Scientist: A phenylalanine on a loop sits at the heart of this site, on a thioredoxin family protein from Rhodospirillales.

The target sequence is: MFESPSCHWCLRWHAEIGPIYPNTPESRCAPLRRVDVDAPRPADLSEVSPIVFTPTFVVVDGGKEIARLVGYAGEDFFWPLLARELVKLPGACPN

The starting minibinder is: GKEEDIKRQKAAIERIKKAIKEKGLFEKNPNILSVKFEPDKDDPNSIMMTATLRKKDGKPVLFSLFSKDLSESVADQFIDFLPEISEAIQAQ

Predicted complex (target, then binder):
């Protein structure tokens, strides 16, 4: 999850989804990693395309960007929209 | 100063609204009900972007983004993305 400390919608995601995410099948395929867009990008994420909007959820496999979910459409739509992007992972994502 | 920053924000937002009208966003995408741009008064380059999208049941849902770059390029990317997210929400 690419985010900024000043991003209001990022704070909303952490309030609504953040407590639940670690206990989901989705987190098994895509463990959450929080990345501050205002800080230097971690070297292992150097191949991820530029981040323009927050929150942006980038699906990474082998250091490469596979997919991204841009923005936040509330907790009712986060899960089905995330599932659409997780389908793009090669291999054994349960869903 | 602050007054010049506010005038620049308003001008940028008006150019964005004009581009939305010229692209025919609402005419081409009837499930995109409205878009709203709210600049941060404490950071004149930051913008909150909110679209009201029609769900499958006809009720509205908010789609929200944040950017530290109040520019036409960022707004164009938001506007170009909206049809995709609107279709995805309709499919749910």
């Amino acid at each position: 999850m690419f985010e900024s400390p000043s991003c209001h919608w990022c704070l909303r995601w952490h309030a609504e989804i953040g407590p639940i995410y670690p206990n989901t099948p989705e987190s098994r395929c895509a463990p959450l990693r929080r990345v501050d867009v205002d800080a230097p990008r971690p070297a292992d994420l150097s191949e991820v395309s530029p981040i323009v909007f927050t929150p942006t959820f980038v699906v990474v496999d082998g250091g490469k960007e596979i997919a991204r979910l841009v923005g936040y459409a509330g907790e009712d739509f986060f899960w089905p929209l995330l599932a659409r992007e997780l389908v793009k992972l090669p291999g054994a994502c349960p869903n | 100063g602050k007054e010049e920053d506010i005038k620049r924000q308003k001008a940028a937002i008006e150019r964005i609204k004009k581009a939305i009208k010229e692209k025919g966003l609402f005419e081409k995408n009837p499930n995109i009900l409205s878009v709203k741009f709210e600049p941060d008064k404490d950071d004149p380059n930051s913008i909150m972007m909110t679209a009201t999208l029609r769900k499958k049941d006809g009720k509205p849902v908010l789609f929200s983004l944040f950017s530290k770059d109040l520019s036409e390029s960022v707004a164009d990317q938001f506007i170009d993305f909206l049809p995709e997210i609107s279709e995805a929400i309709q499919a749910q």

How do they meet?

Colleague: Every structure and outcome here is a computed prediction, with no binding measured. The binder's third strand makes backbone hydrogen bonds to target Thr54 and Tyr72. That strand and the binder's second helix gather around the phenylalanine, target Phe53, while the far end of the helix reaches target Phe77 and Leu81.

Scientist: Which better describes the variant with T50V and L65M: a stronger binder than the start, or a weaker one?

Colleague: A weaker one, by prediction. In the start, binder Leu65 lies against target Phe53 and Val70 and hydrogen-bonds through its backbone to Trp9, which binder Thr50 only grazes from the second strand. The variant has no reliable bound arrangement, so neither mutation can be singled out. The start remains the running best.

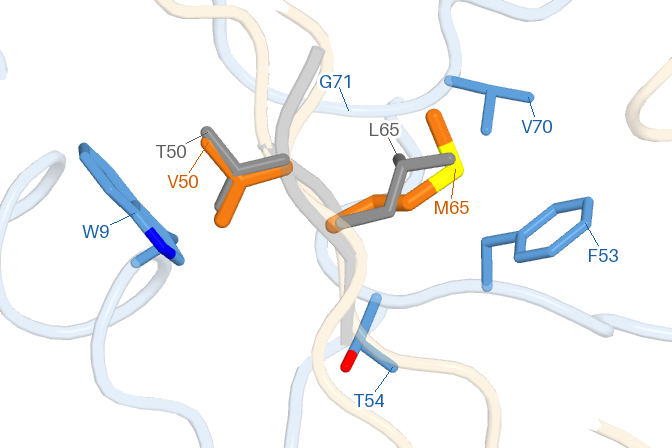
Binder mutations L65M and T50V near target Trp9, Phe53 and Val70, with old side chains gray, new ones orange and target residues blue. Throughout, dashed lines are the polar contacts of just the one model drawn; some don't hold up in repeat predictions, and the text doesn't count them.

Scientist: Would F66W help or hurt the interaction with the target?

Colleague: Neither, really, as modelled. On the binder's third strand, both rings rest against target Ser6 and Cys7, and the backbone bond to Thr54 persists. Tryptophan also reaches target Ser4, but the extra surface brings no evident benefit, so phenylalanine stays.

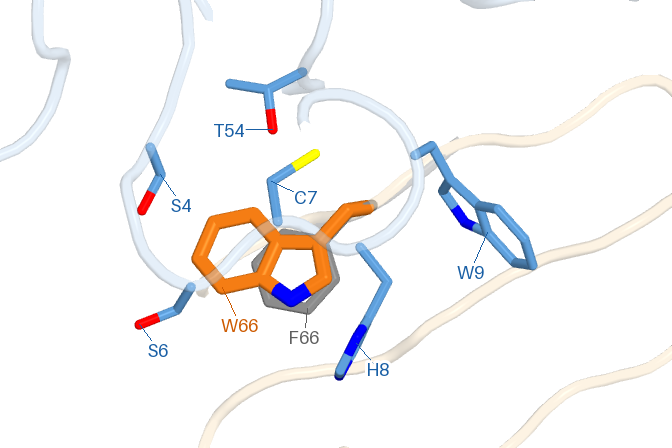
Binder mutation F66W with target Ser4, Ser6, Cys7 and Thr54.

Scientist: Does the L62N variant still hold onto the target as well as before?

Colleague: Yes, just as well in the prediction. Binder Leu62, on the third strand, merely brushes target Tyr72, Ala73 and Gly74, and asparagine still brushes the first two. There is probably little hydrophobic burial to lose. Leucine is retained.

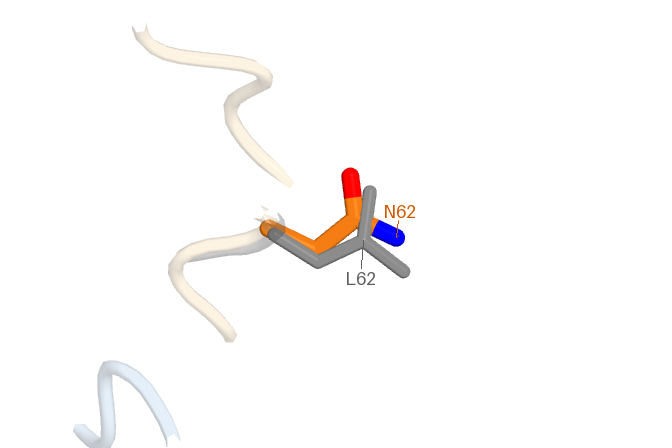
Binder mutation L62N, with no target residue close enough to be drawn.

Scientist: Relative to the running best, is the variant with F66Q and F78L a tighter or a looser binder?

Colleague: Tighter, as computed, and both mutations carry forward. Binder Gln66 keeps the backbone bond to target Thr54, shifts its packing from Ser6 and Cys7 to Cys7, His8 and Trp9, and hydrogen-bonds to the backbone of His8 and Trp9. An amide can both donate and accept hydrogen bonds, which may suit this stretch better than either aromatic ring.

On the binder's second helix, Leu78 touches target Phe53 as its predecessor does, and binder Phe81 now joins it. Binder Asp40 and Asp42 also gain hydrogen bonds to target His8. Because the mutations come together, neither gets the credit alone.

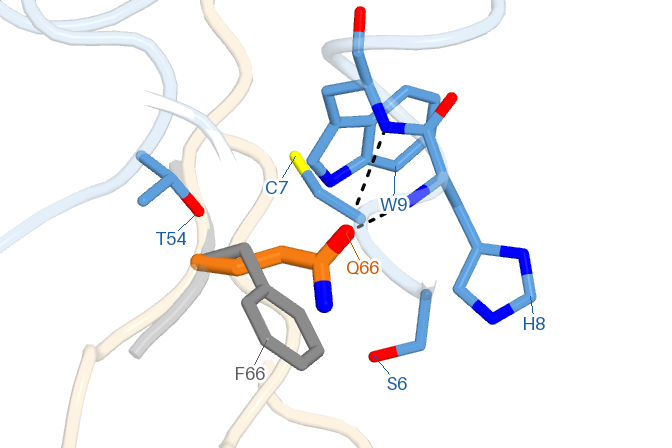
Binder mutation F66Q with target Cys7, His8, Trp9 and Thr54.

Scientist: Does K68L weaken binding?

Colleague: No, predicted binding looks unaffected. Lys68, in a binder loop, lies against target Val37 and Val52 and shares a backbone hydrogen bond with Val52. Leucine preserves all that and adds target Ile51, Phe53 and Thr54. The contacts don't explain why this earns nothing, and lysine stays.

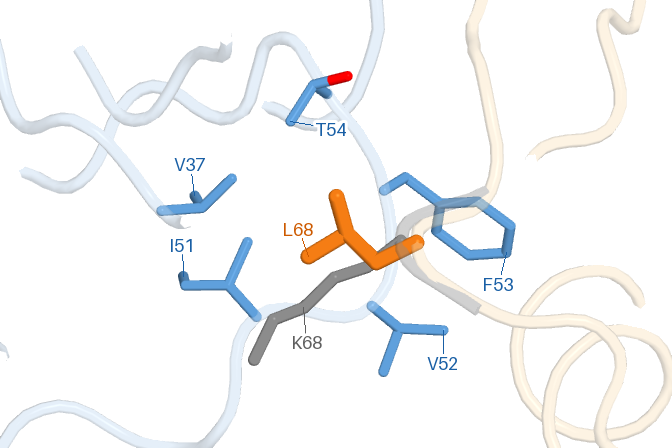
Binder mutation K68L among target Val37, Ile51, Val52, Phe53 and Thr54.

Scientist: Is the I89R variant a stronger binder than the running best, or a weaker one?

Colleague: It is predicted to be far weaker, and is dropped. Binder Ile89, late in the second helix, rests on target Phe77, whereas arginine leaves no dependable placement for the binder. A long, charged side chain probably fits this hydrophobic patch poorly.

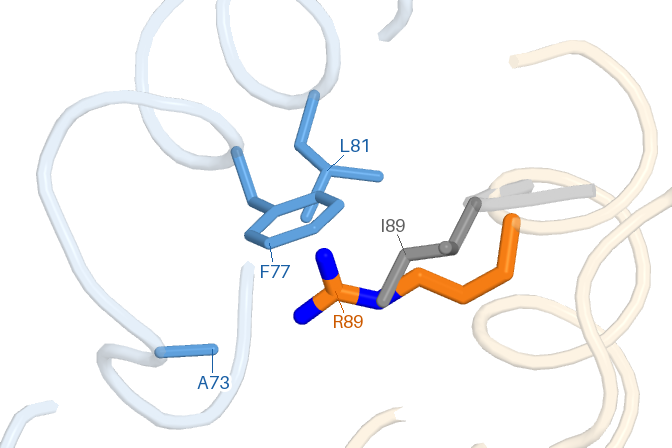
Binder mutation I89R near target Ala73, Phe77 and Leu81.

Scientist: Would D42A together with T50F help or hurt?

Colleague: Hurt, and badly, in the prediction. In the running best, the binder's loop residue Asp42 hydrogen-bonds to target His8, and binder Thr50 skims target Trp9. Alanine cannot make that side-chain bond, and phenylalanine might crowd its neighbours. With no trustworthy complex to inspect, either or both could be responsible, and neither is kept.

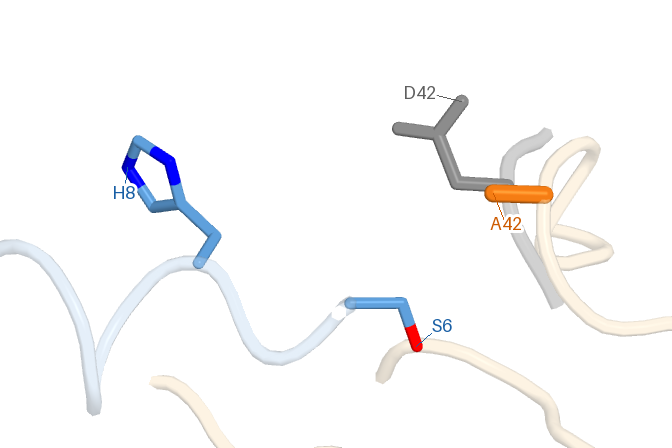
Binder mutation D42A near target Ser6 and His8.

Scientist: With T50S alone, does the binder hold on as well as before?

Colleague: Yes, it is expected to hold just as well. Serine gives up threonine's faint touch on target Trp9, suggesting that this contact matters little. It leaves open whether the position needs a small polar residue, since valine and phenylalanine each come with another mutation. Threonine stays.

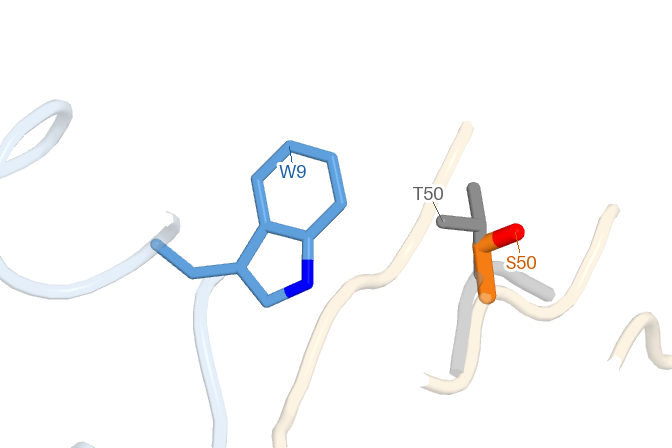
Binder mutation T50S beside target Trp9.

Scientist: Against the running best, is the D40L variant tighter or looser?

Colleague: Looser, as modelled, so it is set aside. Binder Asp40 hydrogen-bonds from its loop to target His8, while leucine only grazes Ser6 and His8. Binder Leu65 also loses its backbone bond to target Trp9, and binder Gln66 its packing against His8 and Trp9. A polar residue here may help seat the nearby strand.

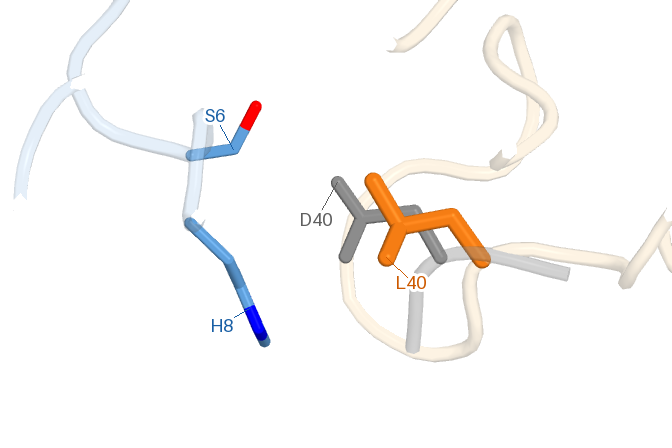
Binder mutation D40L near target Ser6 and His8.

Scientist: Does S73D weaken binding?

Colleague: No, computed binding is about the same. Serine and aspartate alike make only glancing contact with target Val52 from the binder's second helix, so the new charge can presumably remain in water. The running best is unchanged.

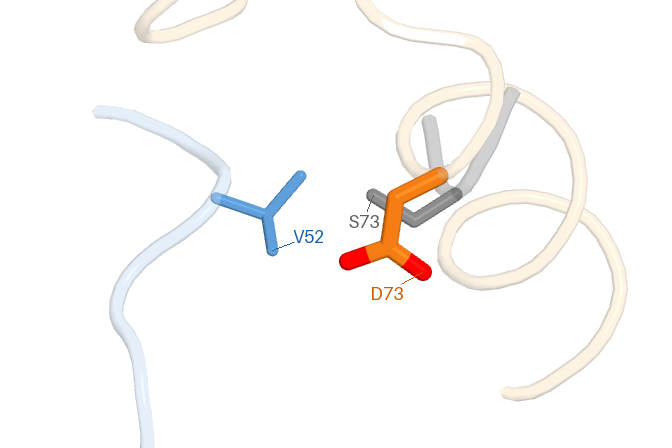
Binder mutation S73D beside target Val52.

Scientist: Which describes the D43S variant, stronger or weaker?

Colleague: Neither; it is predicted to bind equivalently. Binder Asp43 sits in a loop near target Asp38, another negative charge. Serine removes that pairing and lightly touches target Ser6. The repulsion may be mild, perhaps screened by water, and aspartate remains.

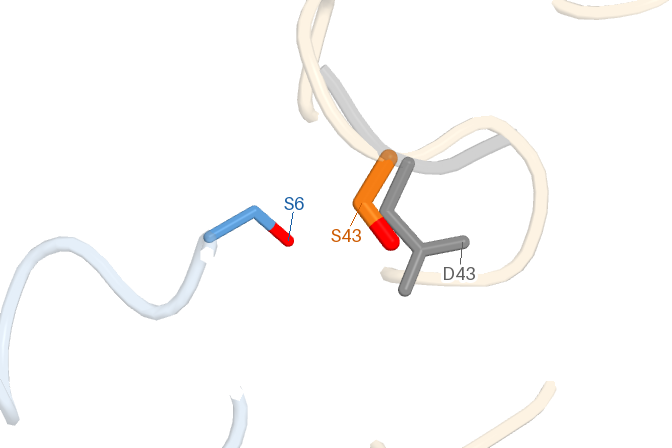
Binder mutation D43S beside target Ser6.

Scientist: Would F63Y with A91L help or hurt the interaction?

Colleague: Neither, really, by prediction. Binder Phe63, on the third strand, lies along target Val70 through Ala73. Tyrosine keeps that footprint and adds a hydrogen bond to the Val70 backbone. Near the binder's helix end, Ala91 just reaches target Arg84, while leucine finds no lasting contact. The new bond may only repay the cost of taking a hydroxyl out of water, though the mutations could also offset each other. Neither carries forward.

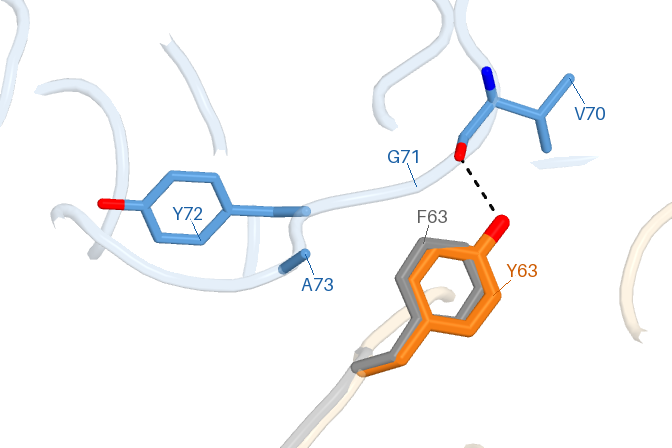
Binder mutation F63Y along target Val70, Gly71, Tyr72 and Ala73.

Scientist: Does the S64G variant still hold onto the target as well as before?

Colleague: Yes, and even better in the model, making it the running best. Binder Ser64 touches target Trp9 and pairs its backbone with Tyr72, and glycine keeps only the pairing. Binder Leu65 gains contact with target Gly71 but loses its bond to Trp9. Binder Met48 also leaves Trp9, and binder Asp42 loses its bond to target His8. Removing the side chain may let the third strand settle differently, but the contacts alone don't explain the gain.

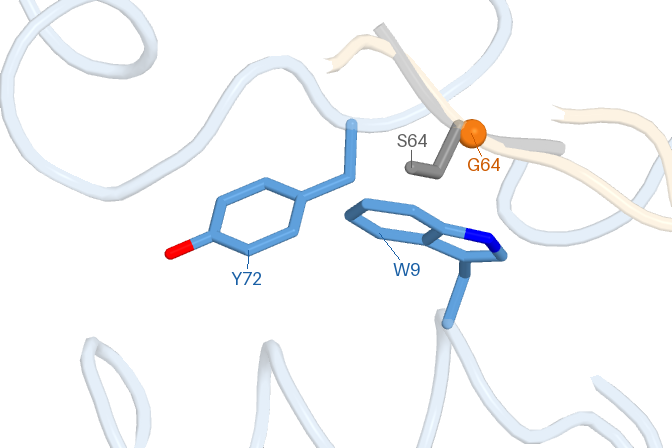
Binder mutation S64G with target Trp9 and Tyr72.

Scientist: Relative to that running best, is the M48D variant tighter or looser?

Colleague: Tighter, by prediction, and it is carried forward. Binder Met48, on the second strand, leans on target His8, whereas aspartate has no stable target contact in this variant. Binder Gln66 trades its bond to the His8 backbone for bonds to target Ser6. Binder Ser67 loses its bond to the target Val52 backbone, and binder Asp43 again lies near target Asp38. The benefit may be indirect, through the repositioned glutamine.

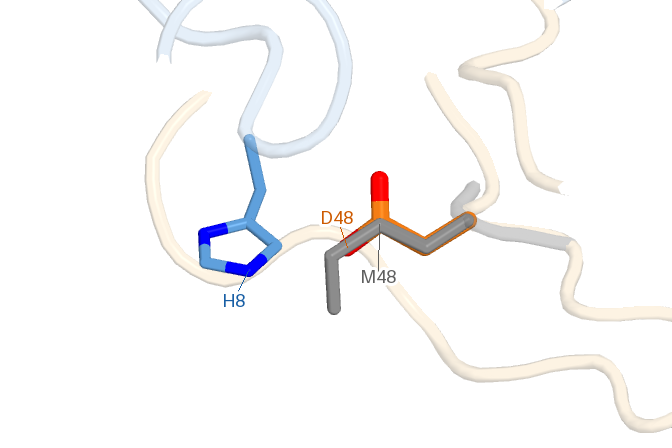
Binder mutation M48D beside target His8.

Scientist: Does F81Y weaken binding?

Colleague: Yes, it is predicted to. Binder Phe81, on the second helix, spans target Phe53 and Val70. Tyrosine stays on Val70 and bonds to its backbone, but leaves Phe53. Binder Gln66 loses a hydrogen bond to target Thr54, while binder Lys68 exchanges packing on target Val52 for a bond to Ser6. Satisfying the hydroxyl seems to cost useful packing, so phenylalanine stays.

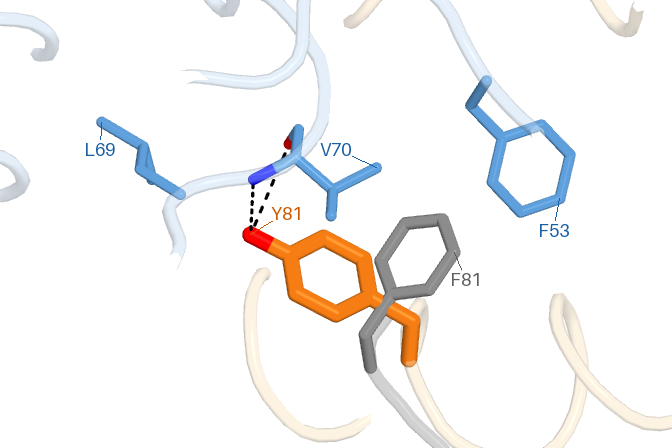
Binder mutation F81Y near target Phe53, Leu69 and Val70.

Scientist: Is the D40N variant a stronger binder than the running best, or a weaker one?

Colleague: A stronger one, as computed, and it is kept. By now binder Asp40 only brushes target Ser6, whereas asparagine hydrogen-bonds to that residue's backbone. Binder Asp42 and Lys68 also engage Ser6, although binder Leu65 leaves target Gly71 and binder Leu78 leaves target Phe53. Asparagine stays polar, unlike leucine, and offers a donor that aspartate lacks, which may explain the preference.

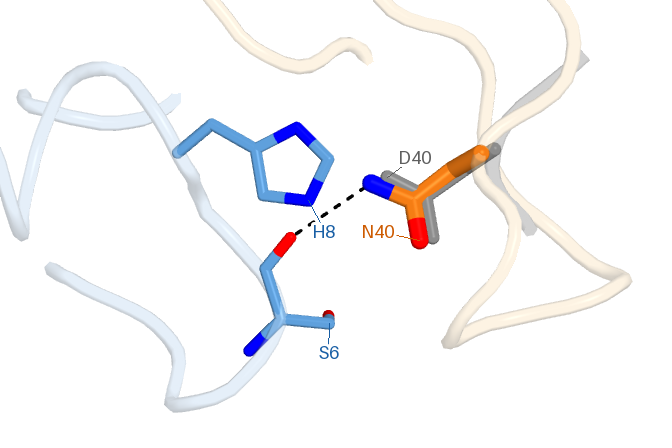
Binder mutation D40N near target Ser6 and His8.

Scientist: Which design is best overall?

Colleague: The one combining D40N, M48D, S64G, F66Q and F78L. It is predicted to bind far better than the start, with a confidently modelled interface.

Its sequence is: GKEEDIKRQKAAIERIKKAIKEKGLFEKNPNILSVKFEPNKDDPNSIDMTATLRKKDGKPVLFGLQSKDLSESVADQLIDFLPEISEAIQAQ

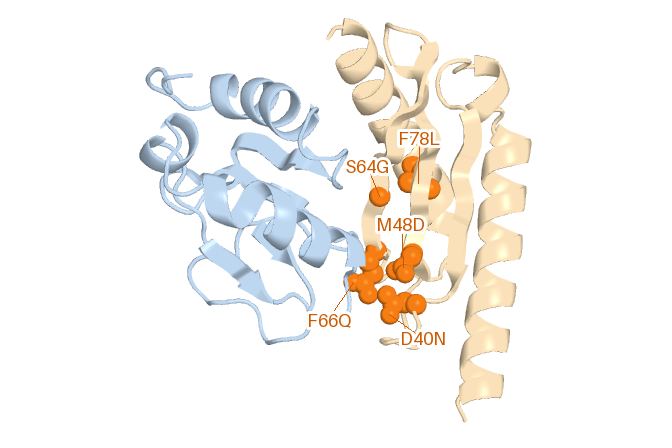
The whole final complex, with the target pale blue, the binder pale orange and side chains that differ from the start as orange spheres.

Scientist: So what does this target want from a binder?

Colleague: The predictions favor backbone pairing, with binder Gly64, Gln66 and Lys68 meeting target Tyr72, Thr54 and Val52, and glycine preferred over serine at position 64. Hydrophobic side chains surround that pairing. Binder Leu65, Val74 and Phe81 cover target Phe53, an aromatic ring at binder position 63 lies along target Val70 through Ala73, and binder Val61 and Ile89 meet target Phe77.

Around target Ser6 and His8, they favor polar partners. Binder Asn40 and Gln66 bond to Ser6, though the glutamine's benefit is never separated from F78L, and binder Asp48 bonds to His8 in the final complex.

On the binder, they argue against arginine at 89, leucine at 40 and tyrosine at 81, and against pairing T50V with L65M or D42A with T50F. Extra hydrophobic contact at 66 or 68 brings no predicted gain, so matching the chemistry of each patch appears to matter more than touching more of the target.